# Minibinder replacements against an ESAT-6-like protein

The binder covers a long, almost entirely helical face of an ESAT-6-like protein from Streptomycetaceae, where hydrophobic side chains lie among polar and charged ones. It is a 92-residue minibinder that lays two helices along this surface. Structures and binding outcomes alike come from computation, and nothing here is measured.

Target sequence: MAQGQFTMTAQEMLAFAKQIEEAIGKIEAERTKLISTVSGITGGWQGQAASAYTTLQNRVNEDIAKLKESLTAIKHAIELTTKHYASTEEEQKAMFSSAQG

Starting binder: SKKKKKKLKKLLKEIERAIKLAKKAKKINKKIRKILRKLIKLLKKEGSPLSYVAIYRIITLIKTLRAAYSVLDDNEKFLKRKRREVRRRIRQ

A model of the two together, with the target as the first chain:
Amino acid sequence: MAQGQFTMTAQEMLAFAKQIEEAIGKIEAERTKLISTVSGITGGWQGQAASAYTTLQNRVNEDIAKLKESLTAIKHAIELTTKHYASTEEEQKAMFSSAQG
Amino acid sequence: SKKKKKKLKKLLKEIERAIKLAKKAKKINKKIRKILRKLIKLLKKEGSPLSYVAIYRIITLIKTLRAAYSVLDDNEKFLKRKRREVRRRIRQ
Repeated sequence: MAQGQFTMTAQEMLAFAKQIEEAIGKIEAERTKLISTVSGITGGWQGQAASAYTTLQNRVNEDIAKLKESLTAIKHAIELTTKHYASTEEEQKAMFSSAQG
Repeated sequence: SKKKKKKLKKLLKEIERAIKLAKKAKKINKKIRKILRKLIKLLKKEGSPLSYVAIYRIITLIKTLRAAYSVLDDNEKFLKRKRREVRRRIRQ
């Protein structure tokens, strides 16, 4: 009953941490593909339009770096929270076992 | 007990921090997607064949960011539910 709910909570938290880690990898992979694609066409985009594109692309790269930092912090916060949540539930379980014995 | 209540309050702070971080990441995610749409508009005005390949890459990146946003949204809702549970246990 309470133990089963506790186990599912810890599993759900760890699944979110894994999903966050996977998201970081996928975002970086797609960003790298985009930059490689644009680098291959630099000569065809000379002038004002190429300058405007480069400015916005630099902003995207900066904001993706900030997003990745935030996602990493979330992953670590979830992992820490899971550990403490599990510890709190173990103490509750021990109290029930003691009362029954 | 005082020890149990102190541990629950620490856990509550950790959950609240994780919620704040999830909200921040969602905002950054939306901002990036908005800029990416502007990049698509610039590429369409150029009209070159290479513009199509870059537009495809940007659309794929937008889709990847939307999937990450959904994970963050689900995580935030889950954490808010756990925050409510921990708050109740502190009051008991």

Each variant carries replacements in the binder and is compared with the template, the best design up to that point.

## I28M and L61V

When you put I28M and L61V into the binder, predicted affinity falls sharply. On helix 1, Met28 keeps the target's Leu67 but trades Lys66 for Asp63, against which binder Lys31 stops packing. On helix 2, Val61 still meets the target's Glu30. These modest shifts do not explain so large a drop.

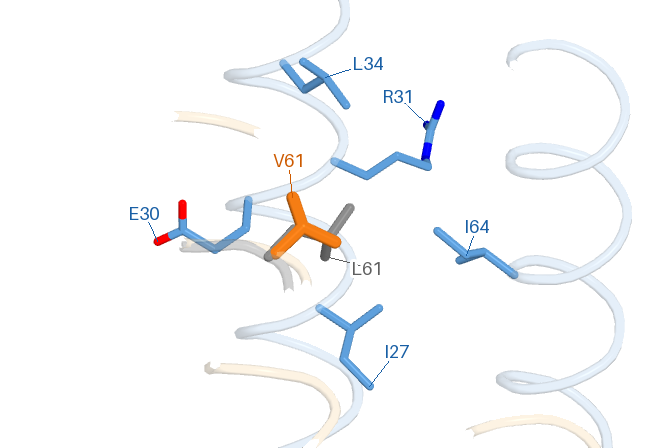
L61V near target Ile27, Glu30 and Leu34, with the old side chain gray, the new one orange and target residues blue. Here and below, any dashes link polar atoms that lie close in one sampled model; the text goes by what most predictions agree on, which may be fewer bonds.

## E14D and T60R

With E14D and T60R, the binder is expected to bind much as before. The shorter Asp14 keeps the hydrogen bond to target His84 and packs on Thr81 instead of Leu80 and His84. Arg60 forms a salt bridge with target Glu30, where threonine only packs, but the pair brings no net gain.

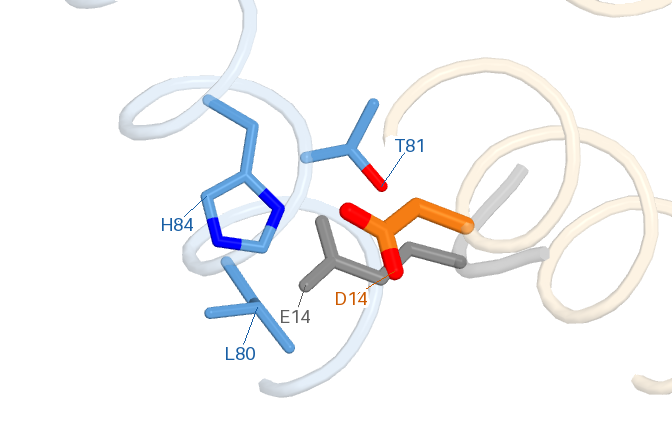
E14D beside target Leu80, Thr81 and His84.

## L21F and L65I

For L21F with L65I, predicted binding heads steeply downward. Phe21 meets the same target residues as leucine, Ala73 and Ile74, while Ile65 nearly loses touch with target Ile27. Either the bulkier ring or the branching close to the backbone could be spoiling the fit.

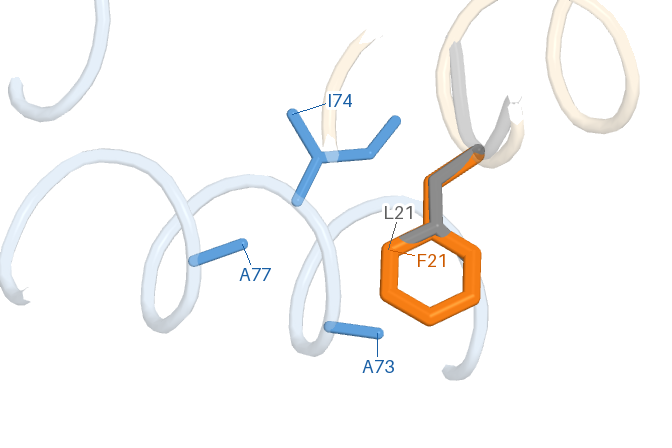
L21F beside target Ala73, Ile74 and Ala77.

## E14R and A54W

Setting E14R and A54W against the template, the modelled advantage goes to the template by a wide margin. Arg14 packs around target His84 but loses the hydrogen bond. Ala54 only grazes the target, whereas Trp54 presses on its Thr37, Val38, Ile41, Thr42 and Tyr53. The ring may be too large for this space, so added contact need not help.

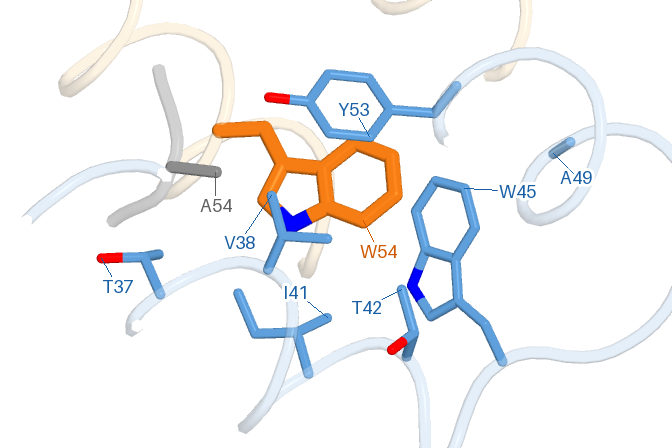
A54W among target Thr37, Val38, Ile41, Thr42 and Tyr53.

## L39I and F78I

The binder is altered by L39I and F78I, and its predicted grip loosens. Ile39 holds target Tyr53 and Leu56 but gives up Gln57, and binder Leu43 slips off Tyr53. Ile78 keeps target Glu12 and Phe16 but lacks the ring's reach to Thr9 and Met13. Thinner packing at either site could be responsible.

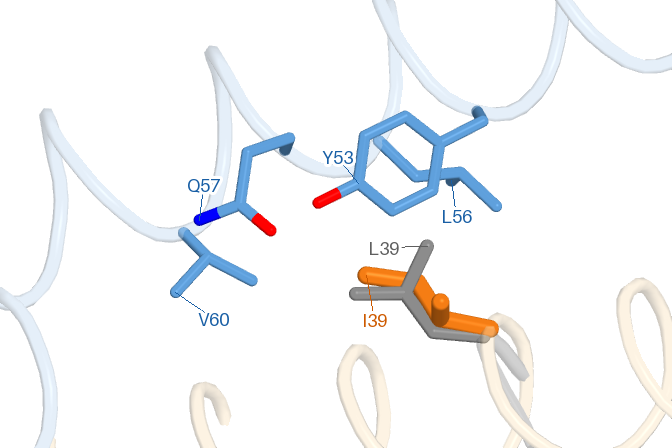
L39I beside target Tyr53, Leu56 and Gln57.

## S51D and R57V

Next to the template, the variant with S51D and R57V is predicted to bind about equally well. Ser51 has no stable partner, and Asp51 just brushes target Ile41. Val57 packs on target Lys33, Leu34 and Thr37 as arginine does, suggesting that the positive charge is dispensable.

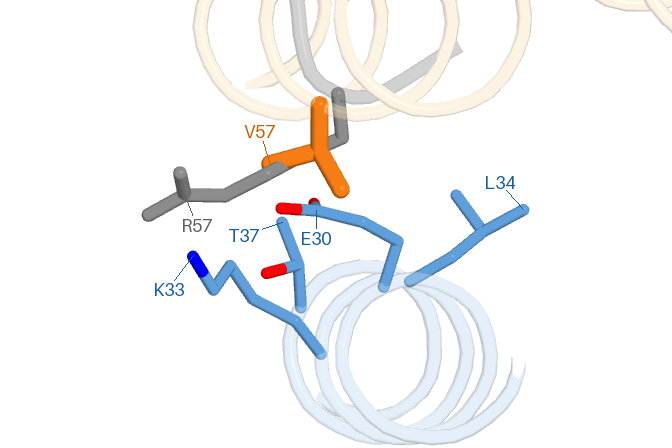
R57V beside target Lys33, Leu34 and Thr37.

## I32T and R57E

Put I32T and R57E into the binder, and computed affinity probably falls. The small, polar Thr32 keeps target Ile64 but loses Asp63 and Leu67. Glu57 gains a hydrogen bond to target Thr37 while leaving Leu34. Both give up a leucine contact, which may cost more than the bond returns.

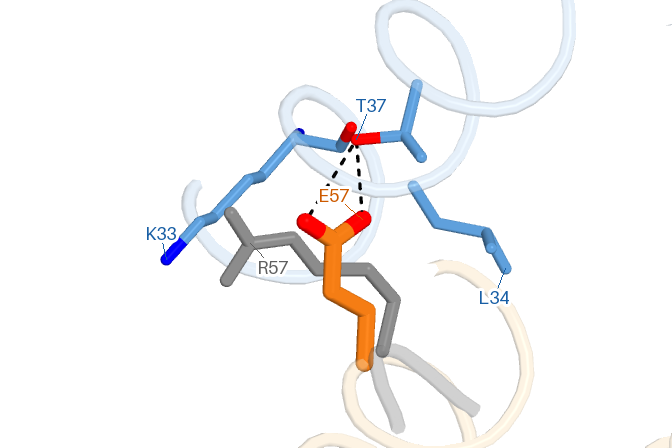
R57E beside target Lys33, Leu34 and Thr37.

## R57Y and R89Q

With R57Y and R89Q, the binder is expected to bind far less avidly. Tyr57 retains arginine's packing partners, while Gln89, near the end of helix 2, loses the hydrogen bond to target Gln92 and finds no lasting substitute. The lost bond may matter, but a poorly accommodated ring cannot be excluded.

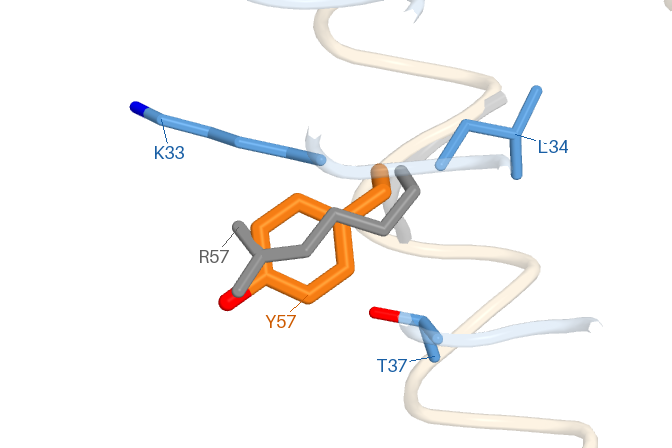
R57Y beside target Lys33, Leu34 and Thr37.

## L43H and N75A

For L43H with N75A, predicted binding moves upward. Late in helix 1, His43 preserves leucine's packing on target Trp45 and Tyr53 and adds a hydrogen bond to Tyr53. A polar ring plausibly suits these aromatics, which offer both flat faces and bonding groups. Ala75 still meets target Phe16, without placing an amide against it. Either replacement could supply the gain, and both enter the template.

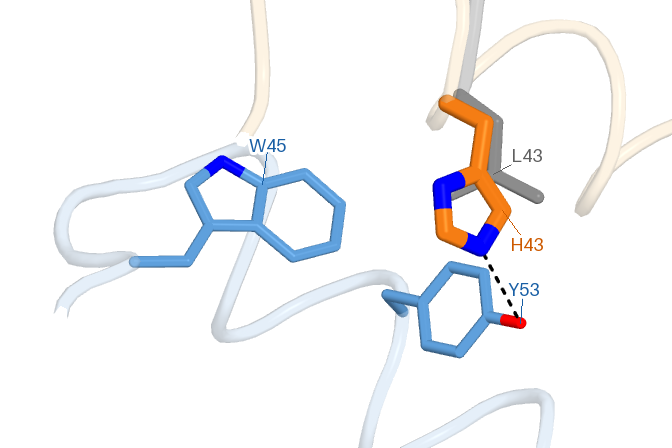
L43H beside target Trp45 and Tyr53.

## L8M and A68L

L8M and A68L against the new template come out as a predicted tie. Met8 turns a marginal contact with target Thr88 into packing, and Leu68 reaches target Ala23 and Leu71, where alanine hardly touches the surface. Both larger side chains seem to fit without net benefit, and neither is kept.

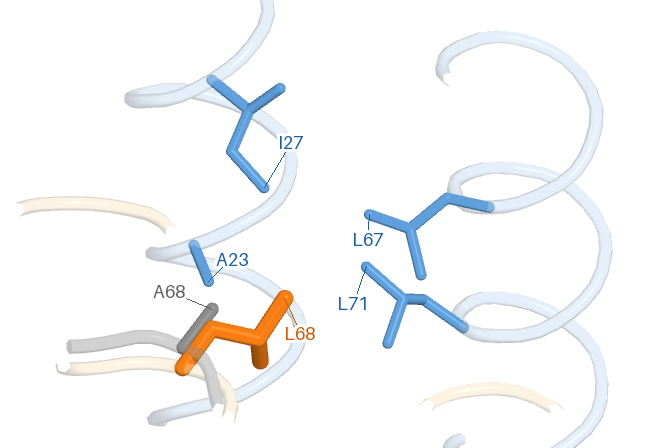
A68L among target Ala23, Ile27, Leu67 and Leu71.

## L11E and L36P

Altered by L11E and L36P, the binder has a much looser modelled grip. No reliable placement emerges, so the new contacts are unknown. In the template, Leu11 rests on target Thr81, His84 and Tyr85, and Leu36 on target Val60. Glutamate brings charge to a packed site, and proline tends to break helices, so either could be disruptive.

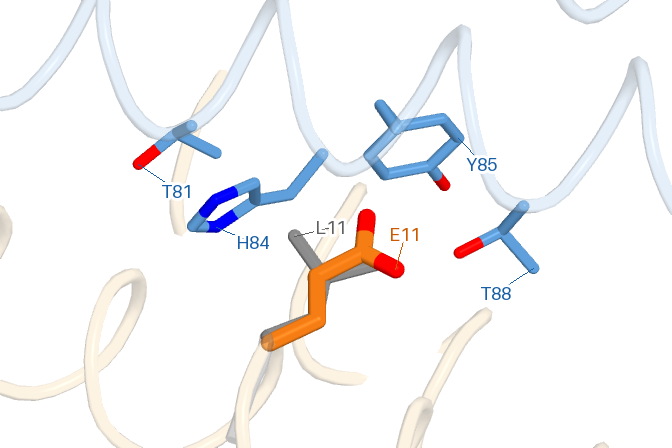
L11E near target Thr81, His84 and Tyr85, with the variant laid onto the earlier design's pose.

## E14K and A25V

Next to the template, the variant with E14K and A25V is predicted to bind far worse. Its position on the target is also uncertain. Lysine replaces the acid that bonds to target His84, and valine adds bulk where Ala25 skims target Leu67, Ser70, Leu71 and Ile74. Both basic residues at binder position 14 fare badly, though neither is tested alone.

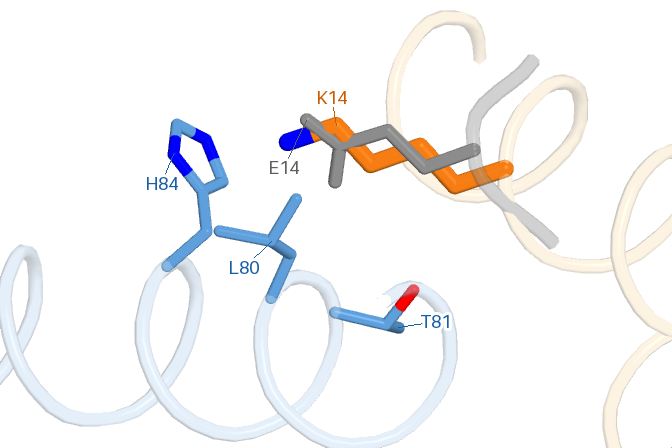
E14K near target Leu80, Thr81 and His84.

## I32M and L39M

When you put I32M and L39M into the binder, predicted affinity holds. Met32 keeps target Asp63, Ile64 and Leu67, and Met39 adds Gln57 to Tyr53 and Leu56. Flexible methionine appears able to cover both hydrophobic sites, although binder Lys7 loses its distant salt bridge to target Glu91.

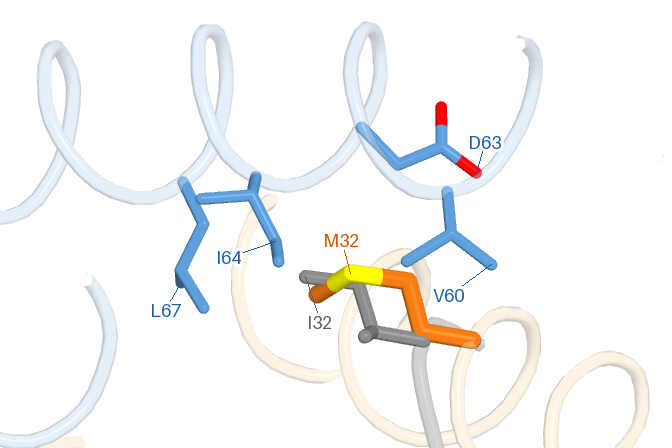
I32M beside target Asp63, Ile64 and Leu67.

## I35F and T60N

With I35F and T60N, the binder is expected to bind less avidly. Phe35 keeps target Val60 but loses Leu56, and Asn60 scarcely reaches target Glu30. The hydrogen bonds from binder His43 to target Tyr53 and from binder Arg89 to target Gln92 also disappear, hinting at a disturbance along the whole interface.

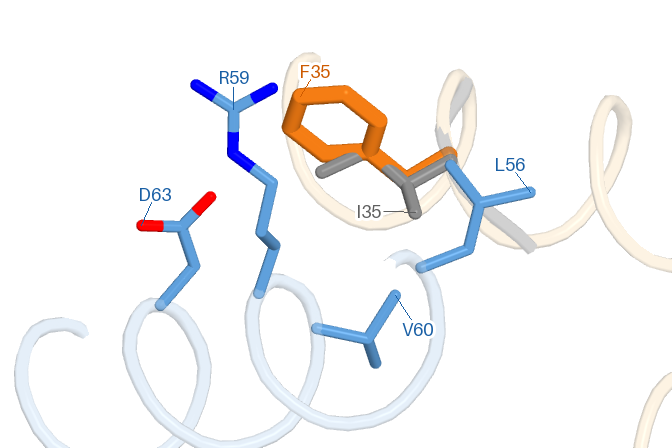
I35F near target Leu56, Arg59 and Val60.

## A25K and V53L

For A25K with V53L, predicted binding turns sharply downward. Lys25 makes no consistent contact, and Leu53 loses valine's packing on target Thr37. Binder Glu14, Leu21 and Ile28 also shed contacts. As with valine, a side chain larger than alanine at position 25 may push helix 1 out of place, though the accompanying replacements leave this unproven.

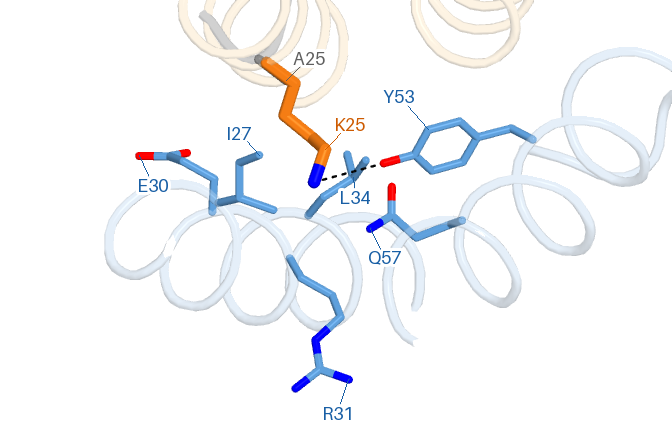
A25K near target Ile27, Glu30, Leu34 and Tyr53, with the old binder laid onto the new pose.

## K4M and A18I

Setting K4M and A18I against the template, the modelled advantage goes to the variant. Lys4 only brushes target Gln92, whereas Met4 packs on Glu91, Gln92 and Met95. Ile18 extends alanine's faint contact with target Ala77 into packing on Ala77, Ile78 and Thr81, and binder Glu14 gains a hydrogen bond to Thr81. Nonpolar bulk seems to fill underused space along helix 1. The separate contributions are unknown, and both replacements are carried forward.

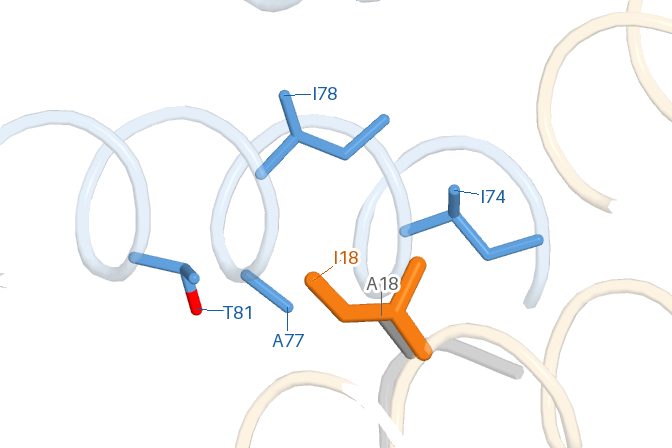
A18I beside target Ala77, Ile78 and Thr81.

## L50I and R57N

The binder is altered by L50I and R57N, and its predicted grip stays about as it was. Ile50 meets target Ile41 just as leucine does. Asn57 removes the positive charge near target Lys33, keeps Leu34, and exchanges packing on Lys33 and Thr37 for a hydrogen bond to Thr37. These changes may offset each other, and the template stands.

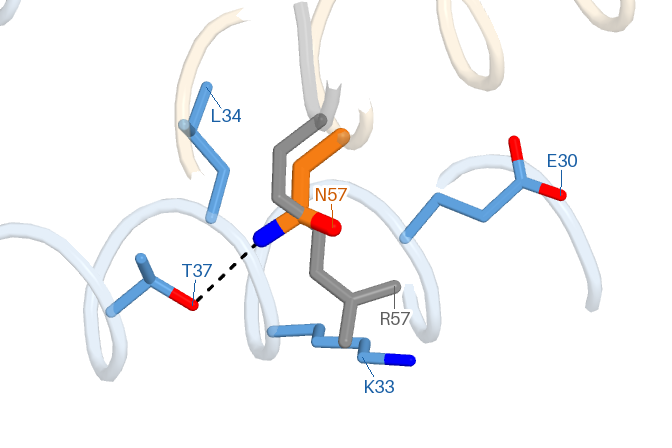
R57N beside target Lys33, Leu34 and Thr37.

## The resulting design

The best design carries K4M, A18I, L43H and N75A. It is predicted to bind better than the starting binder, with a confidently modelled interface.

Final binder: SKKMKKKLKKLLKEIERIIKLAKKAKKINKKIRKILRKLIKLHKKEGSPLSYVAIYRIITLIKTLRAAYSVLDDAEKFLKRKRREVRRRIRQ

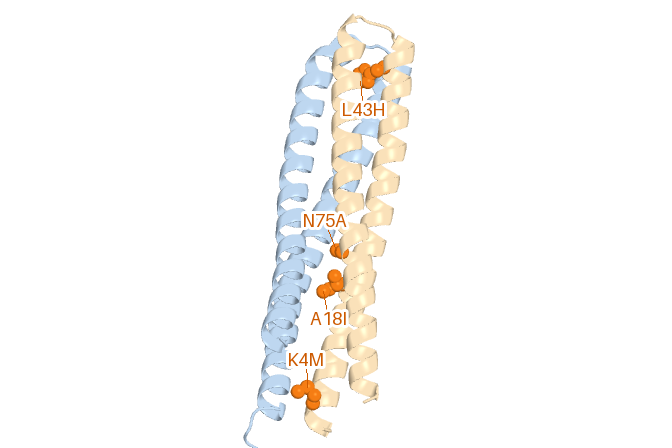
The final complex, with the target pale blue, the binder pale orange and side chains that differ from the start as orange spheres.

## What this target wants from a binder

The predictions favor an aliphatic stripe along helix 1, formed by binder positions 11, 18, 21, 28, 32, 35, 36 and 39 and spanning the target from Tyr85 back to Tyr53. Methionine is tolerated at 32 and 39. The gains come from Met4 with Ile18, which extend the packing, and from Ala75 with His43, which bonds to target Tyr53. Binder position 14 suits an acid that can bond to target His84.

On helix 2, the favored designs keep Leu65 on target Ile27, the Phe78 ring against target Met13 and Phe16, and Arg89 bonded to target Gln92. Position 57 accepts arginine, valine or asparagine.

Since every replacement is tested in a pair, the cautions are provisional. In the binder, the predictions disfavor aromatic rings at 21, 35, 54 and 57, anything larger than alanine at 25, basic residues at 14, charge at 11, a small polar residue at 32 and proline within helix 1.